The binding site on this CENP-V/GFA domain-containing protein from Alphaproteobacteria poses a problem of mixed chemistry. A binder has to cover aromatic rings on a helix and aliphatic side chains on strands and loops, while accommodating the charges and backbone polar groups that lie among them.

Target sequence: MLHKTRPLTQHSTWWSAFMASRNGHCLCGKISFTFTGQPVRSTICHCSNCRNRTGSLFSAHIWFAADQLSTDWQDCAQYSFETPAGRMMTNYFCRDCGTNLFFRTPIADPLIAVCAGTLDDANDWLSPGKELFCRNRPDFLSIDGTDPFDTQPF

Starting design, a helical minibinder of 87 residues: SKEEEELLEDIKLEIRMMLMFVRVVKLRKMVDGDPSHLEQIERVEKSLERILKFAENTPAEKIDFEKVIAEIRSYMEQMRVIMFEMQ

In silico complex, binder last:
Amino acid sequence: MLHKTRPLTQHSTWWSAFMASRNGHCLCGKISFTFTGQPVRSTICHCSNCRNRTGSLFSAHIWFAADQLSTDWQDCAQYSFETPAGRMMTNYFCRDCGTNLFFRTPIADPLIAVCAGTLDDANDWLSPGKELFCRNRPDFLSIDGTDPFDTQPF
Amino acid sequence: SKEEEELLEDIKLEIRMMLMFVRVVKLRKMVDGDPSHLEQIERVEKSLERILKFAENTPAEKIDFEKVIAEIRSYMEQMRVIMFEMQ
């Protein structure tokens, strides 16, 4: 028997950091998930849709390519709706506890967003990102280190 | 052989992981409106897709594994250089 082959990608510090996995779960723990590799973008959004979706004054979400995600979809429910801009969105949430986990929209394909609060260690690796719809931000709220926009970069 | 078949499966899995990484880098560039290195990233993506398709359609006995591994490592090095420059 030949020895087991080692991975083609050597475990340099650079590669290991980029291929690190991130885990998360819903409030009740029935849905757990893993993202493999680095995110595409971090976003804080103050738009009315994100407020309604989260029940918070803003959404903090992280964009990954959808194929970075591994999860058991059995307990994941979904809700699809049209935004005021005429764009379809699909929210994914735990059927049992209601935790919002992910969302998608066709204009962002192949990306999926994870709700940052559902990640176990987001504080350890989440970097400053874009802050959208700052015209809606309440006067008492300031978030340091973001790249702010009145609405969005386009 | 069984050992060659197992090595082939490992190589195919590794190429799929590399393609996921390459596509994330491409998506970052597109989302940021930064076209730098995009043509090179797309060439690496296409080359890895071609190697994967070859690996999926060729019996393990007929594969020159040293050559395939060397090509894959060359593309990984190209991506490493791009990632350093992106900062």
């Amino acid at each position: 028997m030949l020895h087991k082959t080692r991975p083609l990608t050597q475990h340099s510090t650079w590669w290991s950091a980029f291929m690190a996995s991130r885990n998360g779960h819903c409030l009740c723990g029935k849905i757990s998930f893993t993202f493999t590799g680095q995110p595409v973008r971090s976003t804080i959004c103050h738009c009315s849709n994100c407020r309604n979706r989260t029940g918070s004054l803003f959404s903090a979400h992280i964009w990954f390519a959808a194929d970075q995600l591994s999860t058991d979809w059995q307990d994941c429910a979904q809700y699809s709706f049209e935004t005021p801009a005429g764009r379809m969105m699909t929210n994914y949430f735990c059927r049992d506890c209601g935790t919002n986990l992910f969302f998608r929209t066709p204009i962002a394909d192949p990306l999926i967003a994870v709700c940052a609060g559902t990640l176990d260690d987001a504080n350890d690796w989440l970097s400053p990102g874009k802050e959208l719809f700052c015209r809606n931000r309440p006067d008492f709220l300031s978030i340091d280190g973001t790249d702010p926009f009145d609405t969005q970069p386009f | 052989s069984k050992e060659e078949e197992e090595l082939l499966e490992d190589i195919k899995l590794e190429i799929r992981m590399m393609l996921m990484f390459v596509r994330v880098v491409k998506l970052r560039k597109m989302v940021d409106g930064d076209p730098s290195h995009l043509e090179q990233i797309e060439r690496v993506e296409k080359s890895l897709e071609r190697i994967l398709k070859f690996a999926e359609n060729t019996p393990a006995e007929k594969i020159d594994f040293e050559k395939v591994i060397a090509e894959i490592r060359s593309y990984m090095e190209q991506m490493r250089v791009i990632m350093f420059e992106m900062q």

All structures here are predicted, and each reported effect comes from a computed assessment of the interface, not from a measurement.

The binder's helix 1 runs from target loop residues L8 and T9, past W14, W15, F18 and M19, to V40 and R41. Its helix 3 lies alongside, meeting target L8 and the aromatic rings. Every mutation is in the binder, and each mutant is built on and compared with the template, the best design so far.

## Mutant 1: I11→W and V24→D

In summary, I11→W with V24→D is a large predicted setback. In the template, these helix 1 residues rest against target L8 and Q68, respectively. The mutant cannot be placed reliably on the target. Tryptophan may be too bulky, or aspartate too costly to bury, but the two effects cannot be separated. Neither mutation is kept.

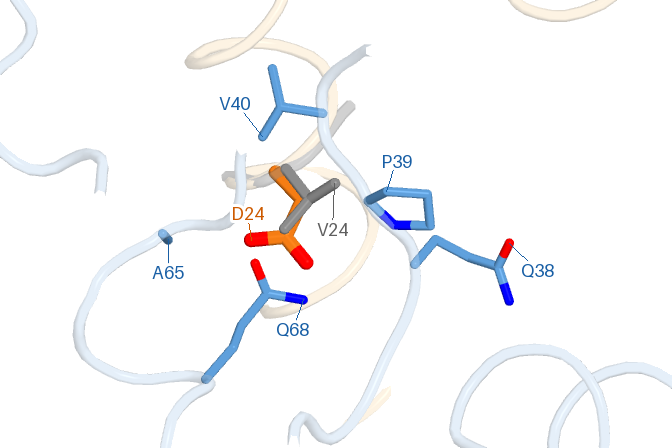
V24→D near target V40, A65 and Q68, with the old side chain gray, the new one orange and target residues blue. The close-ups each come from a single predicted structure, whose polar contacts are dashed; some don't hold up in repeat predictions, and the text doesn't count them.

## Mutant 2: E3→Y

By the model's reckoning, E3→Y binds about as well as the template. E3, at the start of helix 1, has no consistent partner, and tyrosine only grazes target T5. The position seems too peripheral for a ring to bury useful surface, and E3 stays.

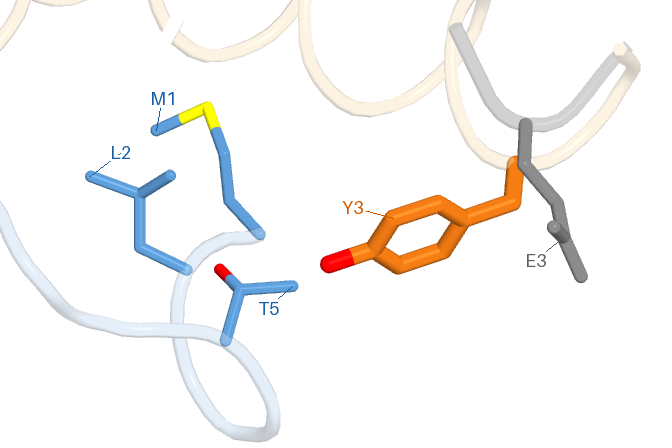
E3→Y with target M1, L2 and T5.

## Mutant 3: I11→K and L27→A

With I11→K and L27→A, predicted affinity sinks far below the template's. I11 originally touches target L8, while L27, further along helix 1, sits among target V40, P110 and L111. No dependable bound structure emerges for the mutant. One mutation puts charge at a nonpolar contact and the other removes nonpolar surface, so either could contribute. Both are dropped.

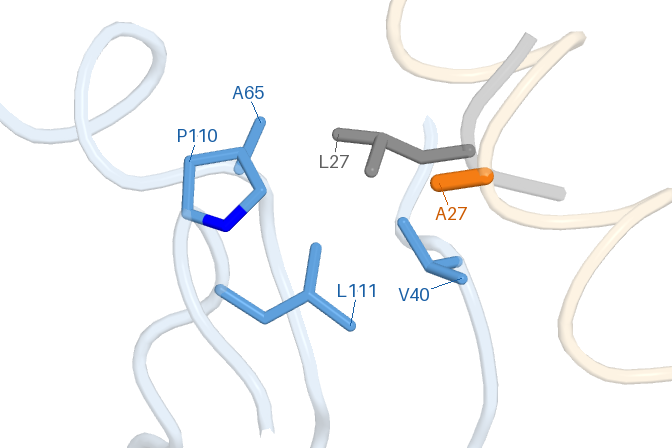
L27→A with target V40, A65, P110 and L111.

## Mutant 4: L27→V

Consider L27→V: computed affinity is lowered relative to the template. Leucine reaches target V40, P110 and L111, whereas the valine mutant has no trustworthy placement. Valine is shorter and its β-branch is less suited to a helix, which may weaken the packing in this template. L27 remains.

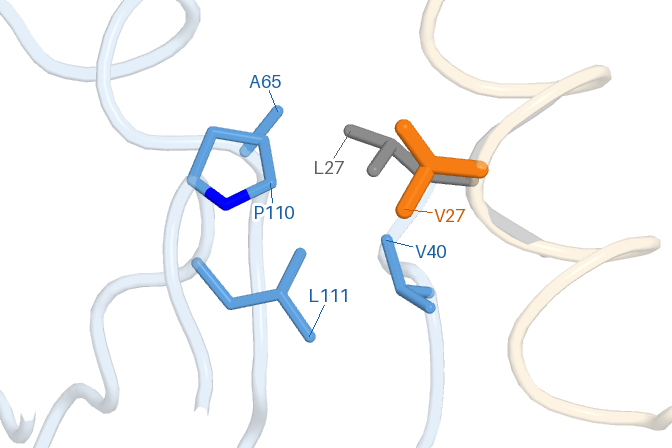
L27→V beside target V40, A65, P110 and L111.

## Mutant 5: M20→Y

Modelling places M20→Y far below the template. M20, midway along helix 1, lies against target T36 and Q68, and with tyrosine the binding arrangement becomes uncertain. A plausible reading is that this space accepts a flexible aliphatic chain but not a broad, rigid ring. The template is unchanged.

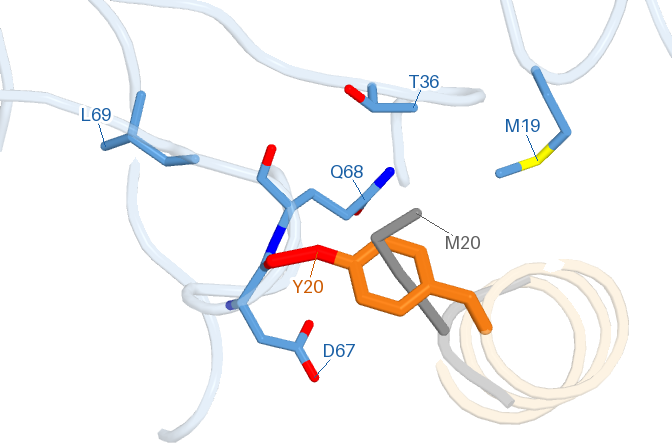
M20→Y among target M19, T36, D67 and Q68.

## Mutant 6: R28→M

For R28→M, the predicted verdict is neutral for binding. On helix 1, arginine donates a hydrogen bond to the backbone of target P39 and leans on V40. Methionine retains only the V40 contact. This suggests that a long nonpolar chain can make up for the missing bond, but the mutation is not carried forward.

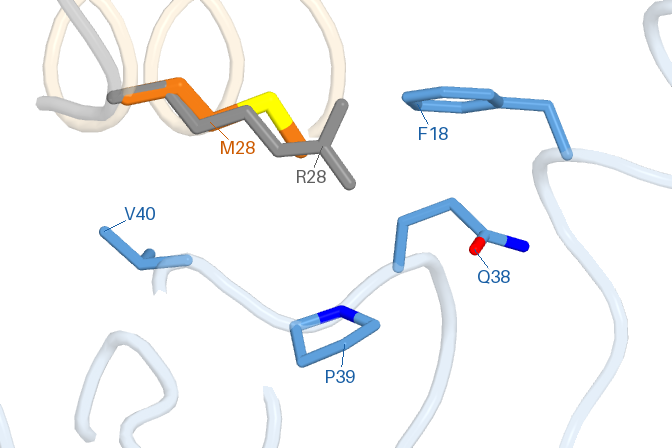
R28→M with target Q38, P39 and V40.

## Mutant 7: D32→Q

D32→Q amounts to a neutral change in the prediction. D32, at the end of helix 1, forms a salt bridge with target R41, while glutamine finds no lasting contact. The bridge apparently adds little, perhaps because water competes for both charges. The template keeps D32.

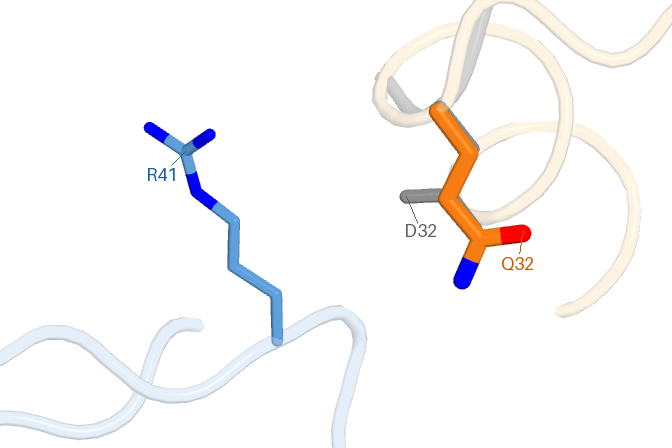
D32→Q and target R41.

## Mutant 8: E14→D and R80→K

As the model sees it, E14→D with R80→K is about as good a binder as the template. E14 on helix 1 contacts target L8 and T9 and hydrogen-bonds to T9. The shorter aspartate instead forms a salt bridge with target R6. On helix 3, lysine rests on target W14 as arginine did, while I69 gains a contact with target P7 and R73 a hydrogen bond to its backbone. One set of loop interactions may be offsetting another. Neither mutation is adopted.

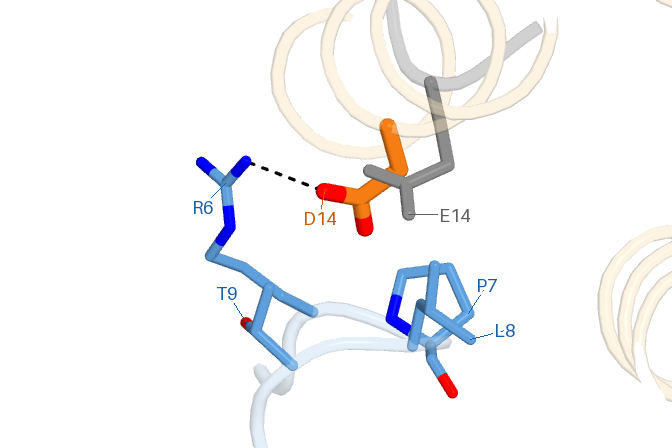
E14→D beside target R6, P7, L8 and T9.

## Mutant 9: M17→D

With M17→D, expected affinity rises above the template's. Both side chains touch target M19 from helix 1, so that contact does not explain the gain. Nearby, binder L7 and D10 now meet target P7, and E14 meets target R6. The small acidic residue may let the helix settle closer to this arginine-bearing loop. This mutant becomes the template.

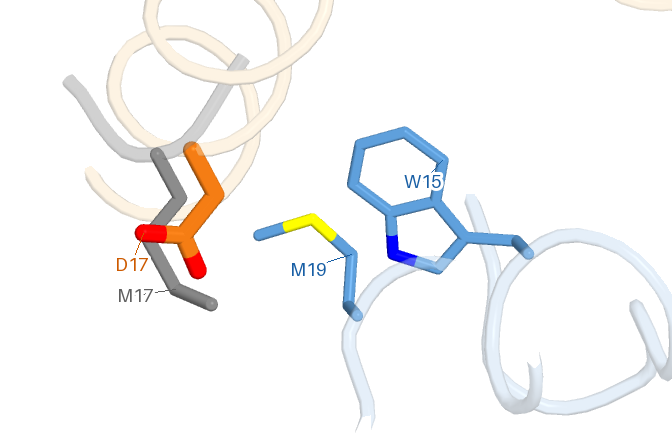
M17→D with target W15 and M19.

## Mutant 10: M18→I, I72→L and M83→Y

Take M18→I, I72→L and M83→Y together: predicted affinity is raised greatly over the template's. On helix 1, I18 keeps methionine's contact with target W15 but gives up L8. On helix 3, L72 meets target L8 as isoleucine did, and Y83 spans target W14 and F18, where the template's methionine reaches only F18.

Elsewhere, binder M20, V24 and I69 pick up target M19, F18 and P7, respectively. Binder D10 loses its hydrogen bond to target T5 and its contact with P7, and E14 loses its packing against target T9. Fuller coverage of the aromatic patch could account for the gain, though no single mutation can be credited. All three enter the template.

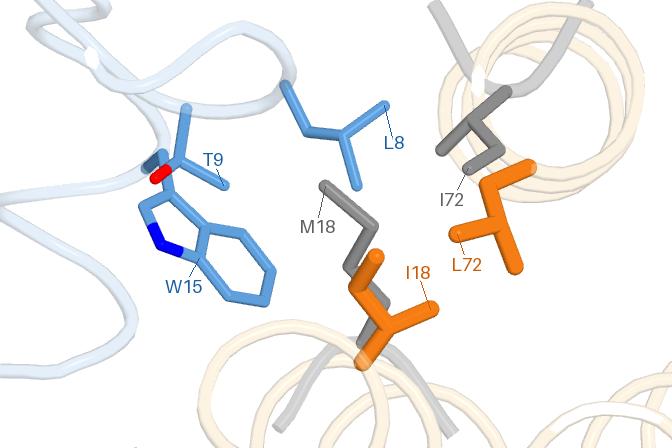
M18→I and I72→L with target L8, T9 and W15.

## Mutant 11: L27→D, D32→L and I69→L

The calculation puts L27→D with D32→L and I69→L far below the template. Beforehand, L27 nestles among target V40, A65, P110 and L111, D32 pairs with target R41, and I69 touches target P7. Afterwards, no reliable complex is predicted. Burying a carboxylate in a nonpolar pocket is a likely cost, although the other mutations may share the blame. None is kept.

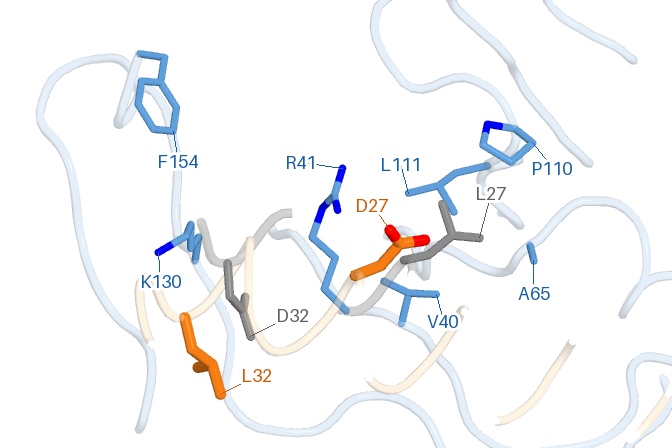
L27→D and D32→L near target V40, R41, A65, P110 and L111.

## Mutant 12: M20→I and M76→L

The computed verdict on M20→I with M76→L is stabilizing for binding. I20 retains methionine's contacts with target M19, T36 and Q68. On helix 3, L76 touches only target W15, where methionine also reached T9 and W14, and R73 loses its hydrogen bond to the target P7 backbone. The contacts alone do not explain the improvement, but less flexible side chains may lose less freedom on binding. Both mutations join the template.

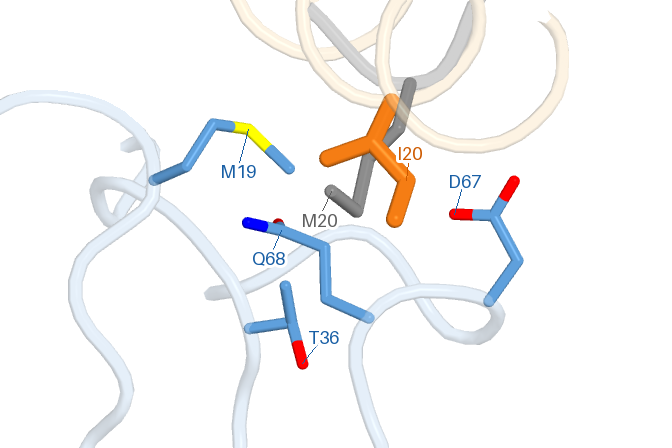
M20→I among target M19, T36, D67 and Q68.

## Mutant 13: I69→V

In short, I69→V is predicted to be neutral. Isoleucine on helix 3 contacts target P7, while valine contacts target L8, which binder R73 now also touches. These loop contacts appear interchangeable, and the template retains I69.

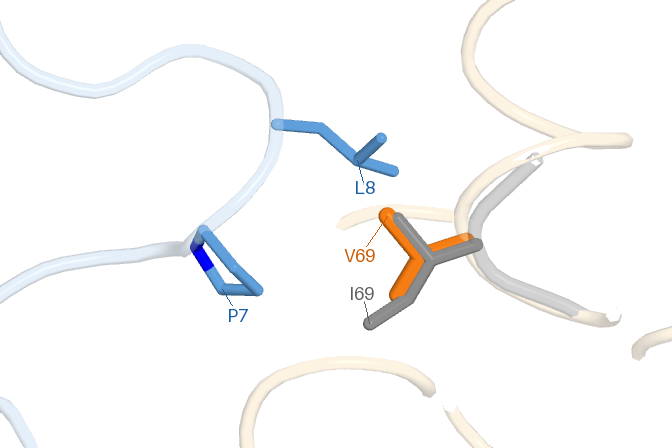
I69→V beside target P7 and L8.

## Mutant 14: E14→M and I20→M

By the model's estimate, E14→M with I20→M is a far weaker binder than the template. E14 lies against target R6 and L8 and hydrogen-bonds to the backbone of L8 and T9 and to the T9 side chain. Methionine touches target T5 and L8 but makes none of those bonds. At position 20, the contact with target M19 disappears.

Binder D17 also loses a salt bridge with target R6, and D10 and I69 lose target T5 and P7. A loosened hold on the loop is a reasonable inference, though neither mutation is tested alone. Both are discarded.

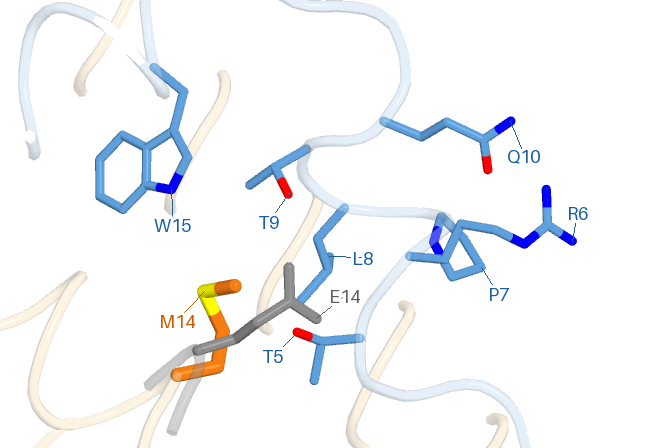
E14→M with target T5, R6, L8 and T9.

## Mutant 15: I20→L and L72→F

Consider I20→L with L72→F: modelled affinity is lower than the template's. L20 keeps target T36 and Q68 but misses M19, while F72 still meets target L8. Binder I11 gains target P7, and I18 and I69 gain target L8, yet D10 loses target T5 and D17 its bridge to target R6. The larger ring may shift the loop, or leucine may fit position 20 less closely. The template stands.

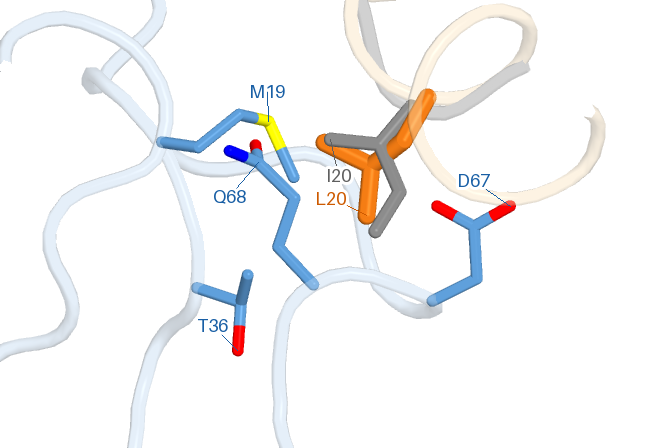
I20→L near target M19, T36, D67 and Q68.

## Mutant 16: R28→E

Prediction ranks R28→E far below the template. Glutamate cannot donate arginine's hydrogen bond to the target P39 backbone and only brushes V40. Binder D10 loses target T5, while R73 gains a hydrogen bond to the target P7 backbone. Methionine also lacks the P39 bond and is tolerated in an earlier template, so the likelier problems are reduced packing and a negative charge near a backbone carbonyl. R28 stays.

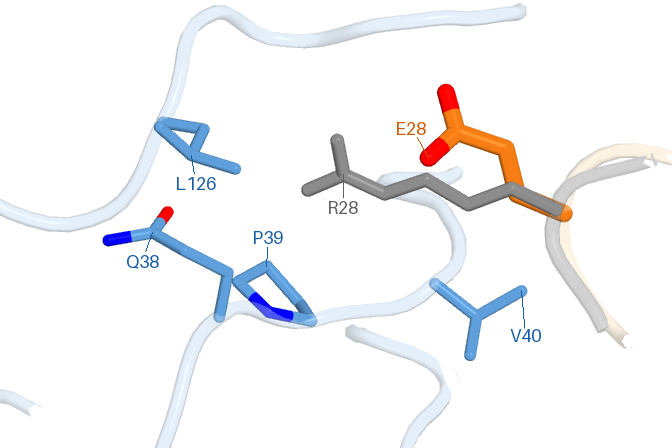
R28→E with target Q38, P39, V40 and L126.

## Mutant 17: L27→A

For L27→A alone, the computed verdict is neutral for binding. Leucine contacts target V40, A65, P110 and L111, while alanine keeps only V40. Those losses do not explain why alanine is tolerated when valine is not. Alanine suits a helix better, and this later template may depend less on the pocket. The different template also means that mutant 3 cannot be blamed on I11→K alone. L27 is retained.

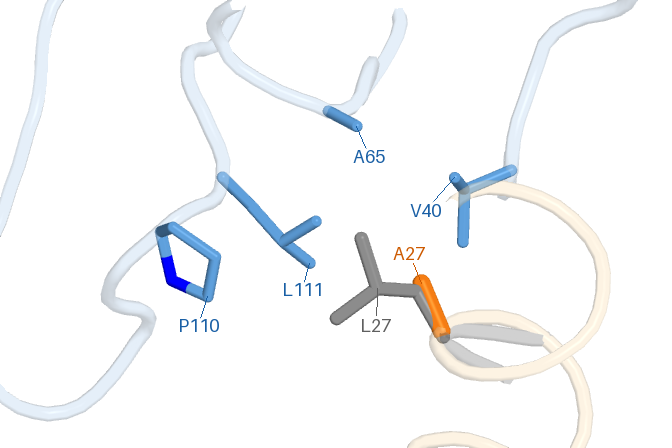
L27→A facing target V40, A65, P110 and L111.

## The final design

The best design in the series is mutant 12, which carries M17→D, M18→I, M20→I, I72→L, M76→L and M83→Y. It is predicted to bind far better than the start, and its interface is modelled with confidence.

Final sequence: SKEEEELLEDIKLEIRDILIFVRVVKLRKMVDGDPSHLEQIERVEKSLERILKFAENTPAEKIDFEKVIAELRSYLEQMRVIYFEMQ

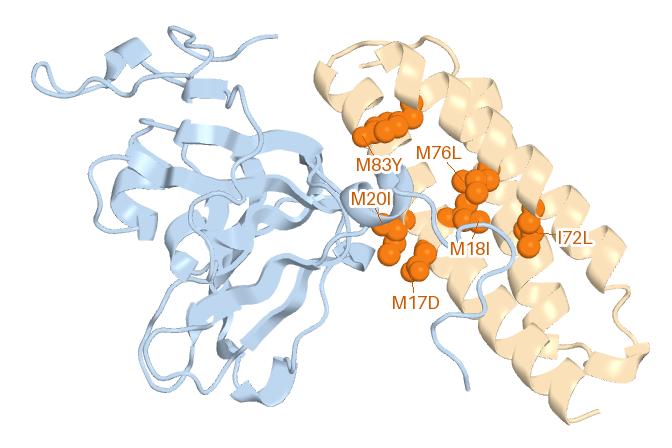
The final complex, with the target pale blue, the binder pale orange and side chains that differ from the start as orange spheres.

## What this target wants from a binder

Over target W14, W15 and F18, the predictions favor broad aromatic and aliphatic coverage. Binder I18, F21, V24, L76, Y83 and F84 supply it along with R80, although their individual shares are untested. Beside target M19, T36 and Q68, position 20 does best with isoleucine, judging from combined mutations, and poorly with tyrosine.

Along the target loop from T5 to T9, they favor acidic side chains at binder positions 14 and 17, which offer hydrogen bonds and a salt bridge to target R6. Aliphatic residues at 69 and 72 cover target P7 and L8.

Near target V40, they favor a long side chain at binder position 28, either arginine or methionine, and disfavor glutamate. Position 27 takes leucine, or alanine in the final design, while valine weakens predicted binding in the starting one. Position 3 and the salt bridge at 32 appear to matter little. Charge at 11, 24 or 27 and tryptophan at 11 are best avoided, with the caution that each appears only alongside other mutations.